Fitting a nanobody to a DUF4168 domain-containing protein

The site on this DUF4168 domain-containing protein is largely helical, with leucines and aromatic rings lying among glutamates, lysines and amides. A binder has to cover nonpolar surface while leaving each polar group either a partner or access to water. Every gain, loss or preservation of binding described here is computed rather than measured, as is every structure.

Target sequence: MKTIKSLVVLLGIFAFSQINAQEVTDYDLQNFARAYKEMLQLNNKAQKEMAQIISKEGMDLEVYHAINESKNSDYEPDVPKSEFTKYEEIQPEIEKVQNKLEQEVEKAYSKHDLSKQDYKAIAERVKQDQLLQIKLEKILSQI

Starting nanobody: EVQLVESGGGVVQPGGSLRLSCVASRILFRGGQNAWYRQTPGNQRDWLATINFNGDTFYADSVKGRFTVSRDNAKNTVYLQMNSLRPEDTALYYCRDQFFDYWGQGTLVTVSS

The predicted pose of the binder on its target:
């Protein structure tokens, strides 16, 4: 999966896993819920930081998104060449924010007694299992 | 399975208003990040607005001041209020849940005199 440098940073929940038959215990689901909530907070912080970097360069968020989305396609946005230059000039700062987020997300897994693989497996089970969704919603409302 | 359903599209005259709704099948949808996009034939989907987990909002400059994204957690619904509509706003409008990476089917907005 190619996650592009964008205002919508990696949340880590949509990756699929081959481990889907294993029972998700209440303990596992509580740890997942805590990791999930922390990742949402981390992502929100990173998103605001990247938006500030883009704005400081004098670049519209819409233009940034258009250029960034085009990196995974054959589409070439109709924007001035100077906007492509601005986009490239801020990439070191954007990458720094994204690398920090990735490190914080990795710590969030282990902080809550989960491997990245276990987190992804639980996420996939939650997407497919209405009872787990209901339990998770209850846990999230309490923490 | 999480499903997103857009509604509220239609035909409106320039200067008019519409409110789009995006209803999620599960309450989990309200805890993530939600975005609105639009697409015209032959073009990529254009990002318009995002509302994140804590309610912060972000807008494309082309719609800032005219469009407002909001969320009603009690109804599991994200809204896009569109004011001062222009013919160039004619498009198929999509909502997206970025946490689960789901898209709705789209709702058509036509702005014509």
């Amino acid at each position: 999966m190619k996650t592009i440098k964008s205002l919508v940073v990696l949340l880590g929940i949509f990756a699929f896993s081959q481990i889907n038959a294993q029972e998700v215990t209440d303990y596992d689901l509580q740890n997942f819920a805590r990791a999930y909530k922390e990742m949402l907070q981390l992502n929100n912080k990173a998103q605001k930081e990247m938006a500030q970097i883009i704005s400081k360069e004098g670049m519209d968020l819409e233009v940034y998104h258009a250029i960034n989305e085009s990196k995974n396609s054959d589409y070439e946005p109709d924007v001035p060449k100077s906007e492509f230059t601005k986009y490239e000039e801020i990439q070191p700062e954007i990458e720094k924010v994204q690398n920090k987020l990735e490190q914080e997300v990795e710590k969030a897994y282990s902080k809550h007694d989960l491997s990245k693989q276990d987190y992804k497996a639980i996420a996939e089970r939650v997407k497919q299992d209405q009872l787990l969704q209901i339990k998770l919603e209850k846990i999230l409302s309490q923490i | 399975e999480v499903q997103l359903v857009e509604s509220g599209g239609g035909v409106v005259q320039p200067g008019g208003s519409l409110r789009l709704s995006c209803v999620a099948s599960r309450i989990l949808f309200r805890g993530g990040q939600n975005a609105w996009y639009r697409q015209t034939p032959g073009n990529q989907r254009d990002w318009l607005a995002t509302i994140n987990f804590n309610g912060d909002t972000f807008y494309a400059d082309s719609v800032k001041g005219r469009f407002t994204v909001s969320r009603d957690n009690a109804k599991n619904t994200v809204y896009l209020q569109m004011n001062s509509l222009r013919p160039e706003d004619t498009a198929l409008y999509y909502c997206r849940d970025q946490f689960f990476d789901y898209w709705g089917q789209g709702t058509l907005v036509t702005v014509s005199s």

Residues are numbered sequentially along each chain, not by an antibody convention. In the starting model, the binder's CDR1 loop meets target Leu136 and Glu137, CDR2 follows the target helix from Leu40 to Ala51, and CDR3 reaches target Tyr36 and Lys127. Each step alters the baseline, the best design so far, and is judged against it.

Step 1. Leu28Ile/Tyr59Phe changes a CDR1 leucine that rests against target Leu136 and Glu137, and a CDR2 tyrosine that only grazes target Leu61. The pair is predicted to be neutral, so the starting design remains the baseline. The variant cannot be placed reliably on the target, but both substitutions roughly preserve size, which may explain the tolerance.

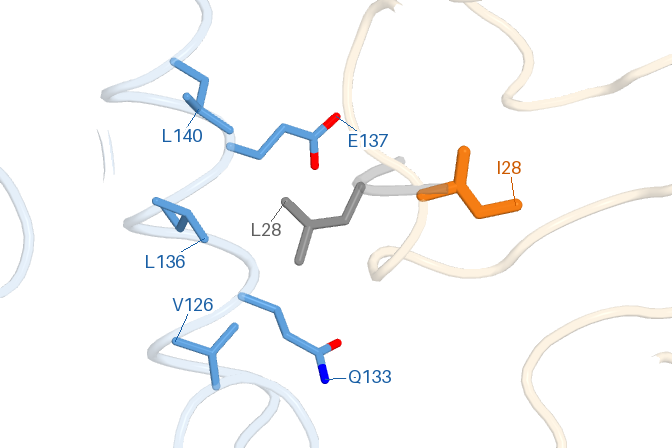
Leu28Ile is shown near target Leu136 and Glu137, with the old side chain gray, the new one orange and target residues blue. Each close-up shows one of several predicted models, with close polar atoms joined by dashes; only those that persist from model to model count as bonds in the text.

Step 2. Leu28Thr/Phe53Leu alters the same leucine together with a CDR2 ring that lies against target Leu40 and Gln41. The combination is computed to be unfavorable and is dropped. No dependable structure emerges. Both side chains lose nonpolar surface, a plausible cost, although neither can be blamed individually.

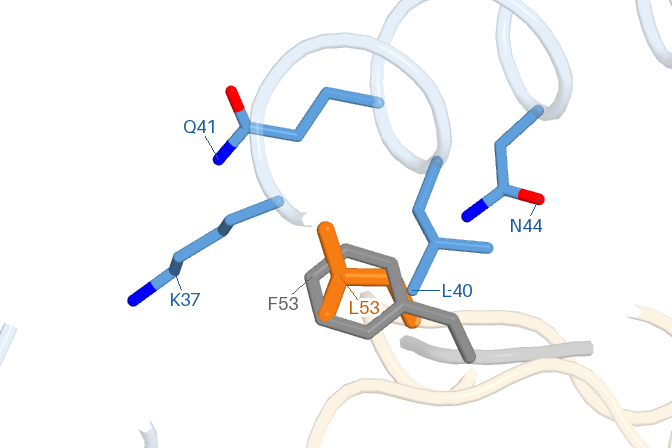
Phe53Leu is shown with target Lys37, Leu40, Gln41 and Asn44.

Step 3. Leu28Lys acts alone on the leucine beside target Leu136, whose backbone also hydrogen-bonds to target Glu137. Lysine is predicted to be deleterious, and the baseline stands. The new contacts are uncertain. A nearby glutamate does not guarantee a useful salt bridge, and the variants at binder position 28 are together consistent with a preference for hydrocarbon.

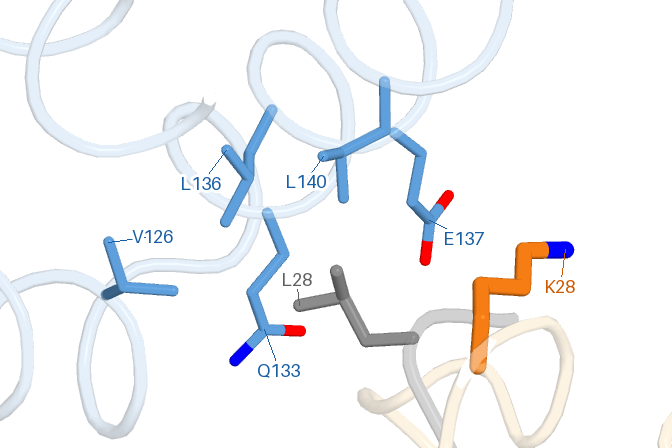
Leu28Lys is overlaid on the earlier design's pose, beside target Leu136 and Glu137.

Step 4. Arg30Leu/Gly31Leu replaces a CDR1 arginine with no persistent target contact and a glycine that just brushes target Leu40. Computed to be strongly favorable, the pair enters the baseline. Binder Leu30 now meets target Glu137 and Leu140, while binder Leu31 meets target Tyr36 and Leu140 and makes a backbone hydrogen bond to that tyrosine. Burial of nonpolar surface probably outweighs the losses elsewhere, which include the salt bridge from binder Arg26 to target Glu137. This step does not separate the contributions of the two leucines.

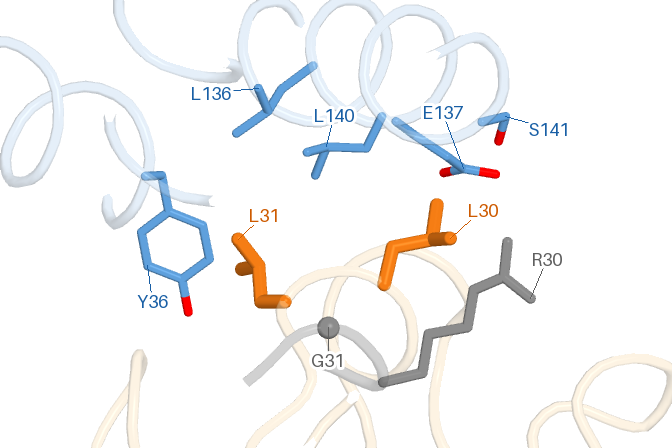
Arg30Leu/Gly31Leu is shown with target Tyr36, Leu136, Glu137 and Leu140.

Step 5. Phe100Ile exchanges a CDR3 ring, set against target Lys127 and Gln133, for a branched aliphatic group. The substitution is predicted to be strongly deleterious and is not kept. Isoleucine touches target Phe14 and Lys127, and the hydrogen bond from binder Tyr37 to target Glu69 disappears. A flat ring may support the lysine's methylene chain better and so help to seat the whole binder.

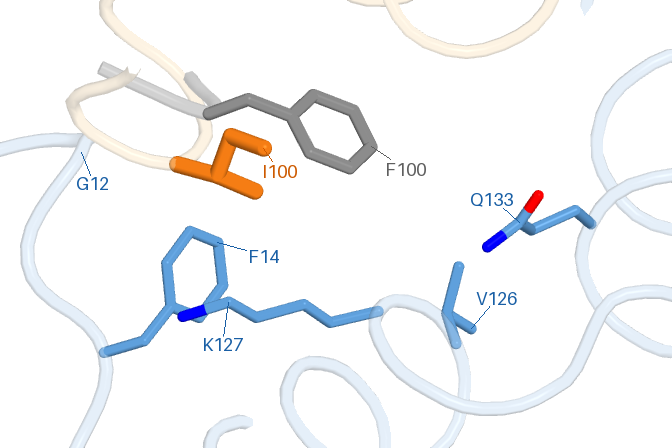
Phe100Ile is shown with target Phe14, Lys127 and Gln133.

Step 6. Phe53Ile makes the same exchange in CDR2, where the ring contacts target Leu40 and Gln41. The effect is predicted to be neutral, leaving the baseline unchanged. Isoleucine retains the contact with target Leu40 alone, which suggests that aromaticity contributes little here.

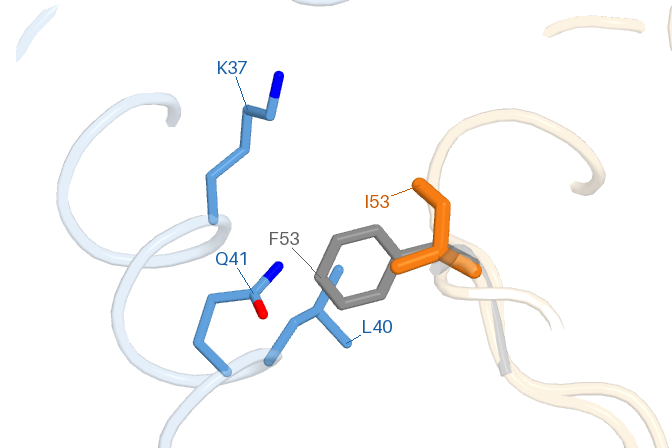
Phe53Ile is shown with target Lys37, Leu40 and Gln41.

Step 7. Phe99Tyr adds a hydroxyl to a CDR3 ring nestled among target Phe32, Tyr36, Ala123, Val126 and Lys127. The addition is computed to be unfavorable, and phenylalanine stays. The new tyrosine hydrogen-bonds to target Tyr119 and touches target Leu11 and Tyr36, but gives up the ring's other neighbors. Satisfying the hydroxyl apparently costs more in packing than the hydrogen bond returns.

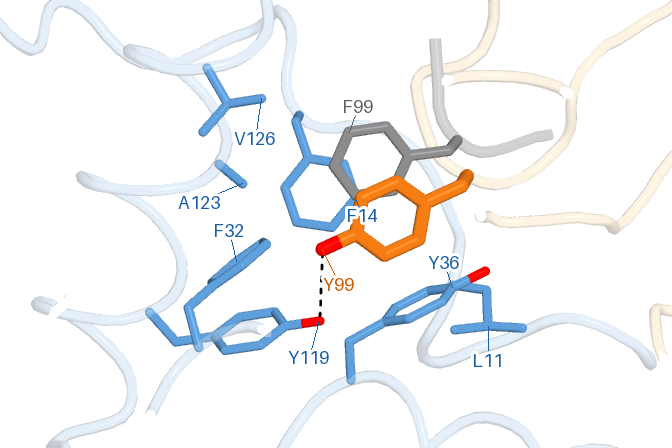
Phe99Tyr is shown with target Leu11, Phe32, Tyr36 and Tyr119.

Step 8. Phe53Arg puts a long cationic side chain in place of the ring beside target Leu40 and Gln41. This substitution is predicted to be beneficial and joins the baseline. Arginine lies against target Tyr36 and Leu40, and CDR1 contacts rearrange, restoring the salt bridge from binder Arg26 to target Glu137. The new arginine shows no salt bridge of its own. Its advantage may be reach, with a stem that covers nonpolar surface and a tip that tolerates water.

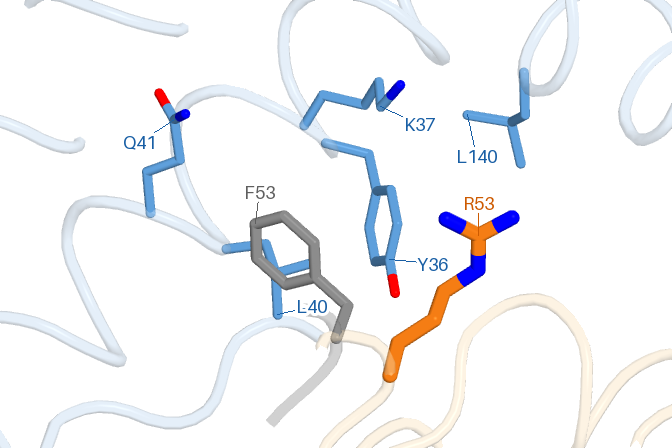
Phe53Arg is shown with target Tyr36, Leu40 and Gln41.

Step 9. Arg53Lys/Arg96Lys changes that arginine, next to target Tyr36 and Leu40, and a CDR3 arginine with no consistent target contact. The pair is computed to be strongly unfavorable and is set aside. Its binding geometry is unresolved. Because charge is conserved, the shape or hydrogen bonding of a guanidinium group probably matters, whether at the interface or within the nanobody, but either position could be responsible.

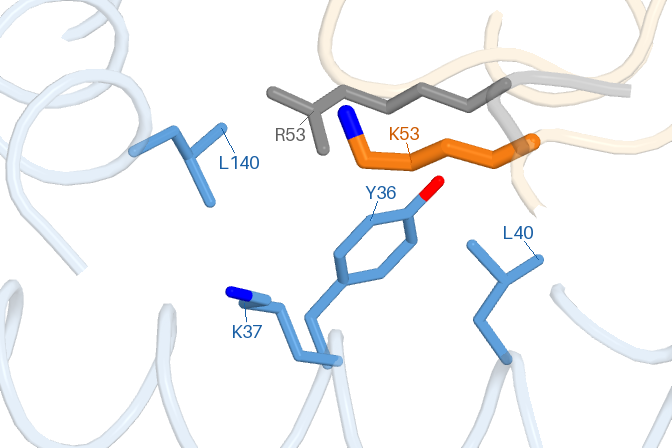
Arg53Lys is shown with target Tyr36, Leu40 and Leu140.

Step 10. Phe100Ile is now made in a baseline where the ring touches target Ile13, Ala123 and Lys127. It is again predicted to be strongly deleterious, and phenylalanine is retained. The model is too uncertain to assign contacts, but the same result in two backgrounds suggests that hydrophobicity without the ring's size and shape is insufficient.

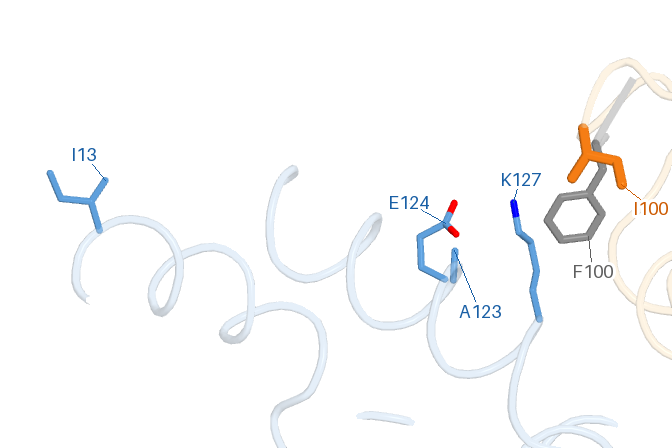
Phe100Ile is shown with target Ile13, Ala123 and Lys127.

Step 11. Phe58Leu replaces a CDR2 ring that lies along target Gln47, Lys48 and Ala51. Leucine is computed to be strongly favorable and is carried forward. It contacts target Leu61 instead, while binder Asn52, Arg53 and Asp56 gain close contact with target Leu40, Leu140 and Asn44, respectively. The smaller side chain may let the loop settle more snugly, compensating for the loss of both the Asn52 hydrogen bond to target Asn44 and the Asp56 salt bridge to target Lys48.

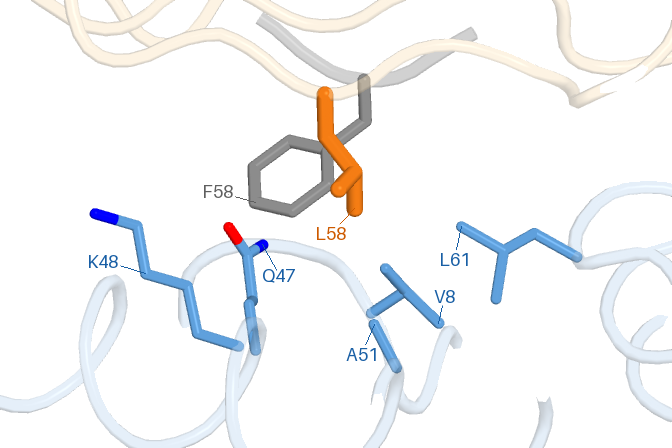
Phe58Leu is shown with target Gln47, Lys48, Ala51 and Leu61.

Step 12. Asp56Thr changes the CDR2 aspartate that touches and hydrogen-bonds to target Asn44. Predicted to be strongly deleterious, it is not adopted. Threonine scarcely reaches the asparagine, which bonds to binder Asn52 instead. The carboxylate seems to be a much better partner for this amide than a short, branched alcohol.

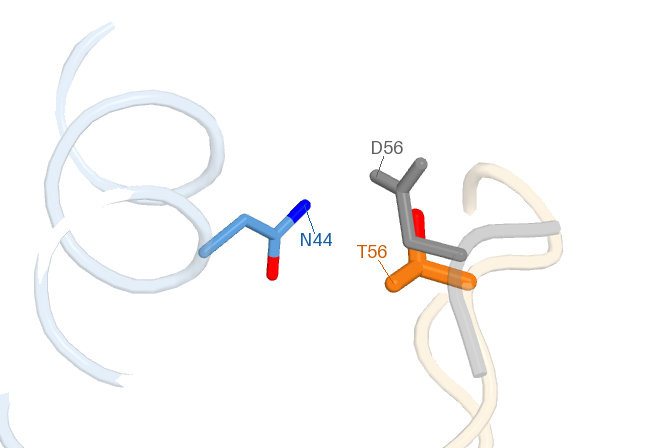
Asp56Thr is shown with target Asn44.

Step 13. Leu30Arg returns the starting residue to a CDR1 position where leucine contacts target Leu136, Glu137 and Leu140. The reversion is computed to be strongly unfavorable, so leucine remains. Although it yields no trustworthy structure, this variant isolates part of step 4. Binder Leu30 matters in its own right, probably because a charged group suits the target's leucines poorly.

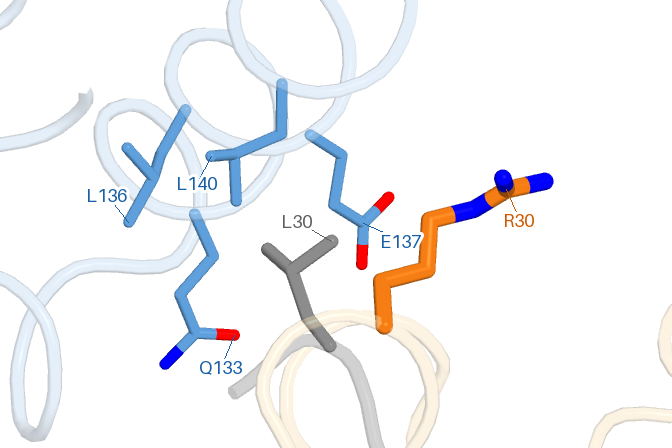
Leu30Arg is shown with target Leu136, Glu137 and Leu140.

Step 14. Tyr102Glu places an acid at the end of CDR3, where tyrosine hydrogen-bonds to target Lys127. The exchange is predicted to be neutral, and the baseline keeps tyrosine. Glutamate forms a salt bridge with the same lysine, while binder Ile27 loses touch with it. The ion pair may only just repay the cost of shedding water and disturbing neighboring contacts.

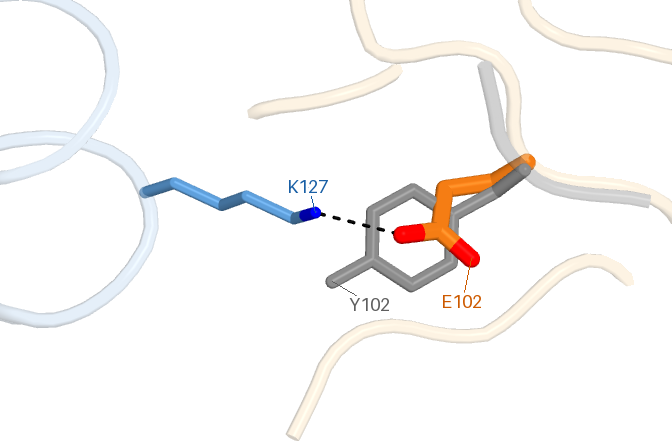
Tyr102Glu is shown with target Lys127.

Step 15. Arg53Gln/Phe99Met alters the CDR2 arginine now against target Tyr36 and Leu140, and the CDR3 ring now against target Tyr36, Tyr119 and Ala123. Together they are computed to be strongly unfavorable, and neither is kept. Both new side chains contact target Leu40 instead, and binder Leu30 parts from target Leu136 and Leu140. The packing around target Tyr36 appears to unravel, though the share due to each substitution is unknown.

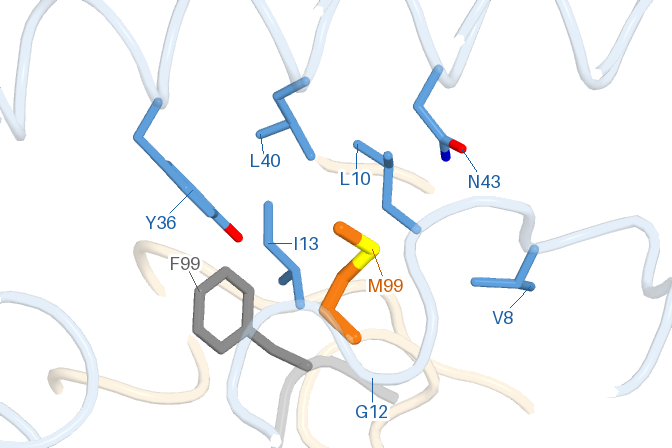
Phe99Met is shown with target Ile13, Tyr36 and Leu40.

Step 16. Phe99Arg changes only the ring that sits among target Tyr36, Tyr119 and Ala123. Arginine is predicted to be strongly deleterious here, and the baseline holds. The binder shifts, the arginine pairs with target Glu137, and binder Leu30 again loses target Leu136 and Leu140. As with tyrosine at this position, a new polar bond seems poor compensation for lost nonpolar packing.

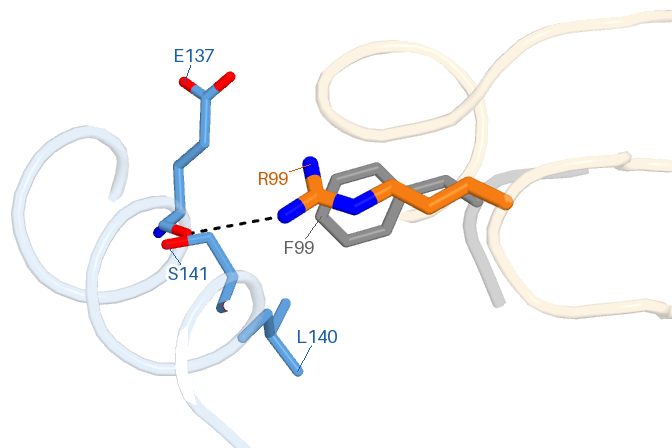
Phe99Arg is shown near target Glu137 and Leu140, with the old binder overlaid on the new pose.

Step 17. Leu30Gly removes the CDR1 side chain that meets target Leu136, Glu137 and Leu140. The removal is computed to be strongly unfavorable and is rejected. No reliable placement is found. Glycine may loosen the loop, but since arginine also fares badly here, loss of leucine's nonpolar contact is the simpler inference.

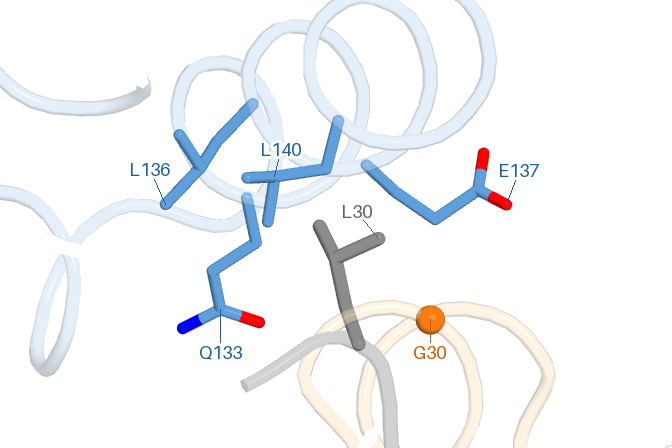
Leu30Gly is shown with target Leu136, Glu137 and Leu140.

The best design overall is the baseline from step 11, Arg30Leu/Gly31Leu/Phe53Arg/Phe58Leu. Its interface is modelled with confidence, and it is predicted to bind far better than the starting nanobody.

Final sequence: EVQLVESGGGVVQPGGSLRLSCVASRILFLLGQNAWYRQTPGNQRDWLATINRNGDTLYADSVKGRFTVSRDNAKNTVYLQMNSLRPEDTALYYCRDQFFDYWGQGTLVTVSS

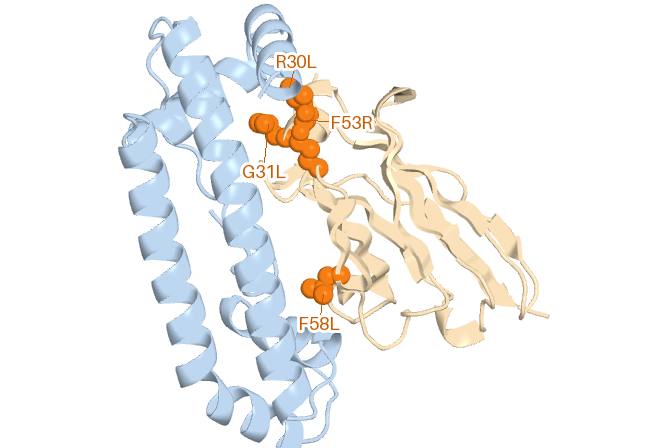
The final complex is shown with the target pale blue, the binder pale orange and the side chains that differ from the start as orange spheres.

The predictions favor a binder that covers target Tyr36, Ala123, Leu136 and Leu140 with well-fitted nonpolar groups. In CDR1 this means Leu30, accompanied by Leu31, whose separate contribution is untested. In CDR3 it means phenylalanine at both 99 and 100. In CDR2 the preference is for arginine at 53, aspartate at 56 to hydrogen-bond with target Asn44, and leucine rather than phenylalanine at 58. The binder's framework, including Tyr37, Gln44 and Trp47, completes the modelled interface between target Leu61 and Tyr75, though no step varies those residues.

Binder position 102 accepts either tyrosine or glutamate opposite target Lys127. The predictions argue against lysine at binder position 28, arginine or glycine at 30, threonine at 56, tyrosine or arginine at 99, and isoleucine at 100. Above all, they discourage gaining a hydrogen bond or salt bridge at the expense of the nonpolar packing around target Tyr36 and Leu140.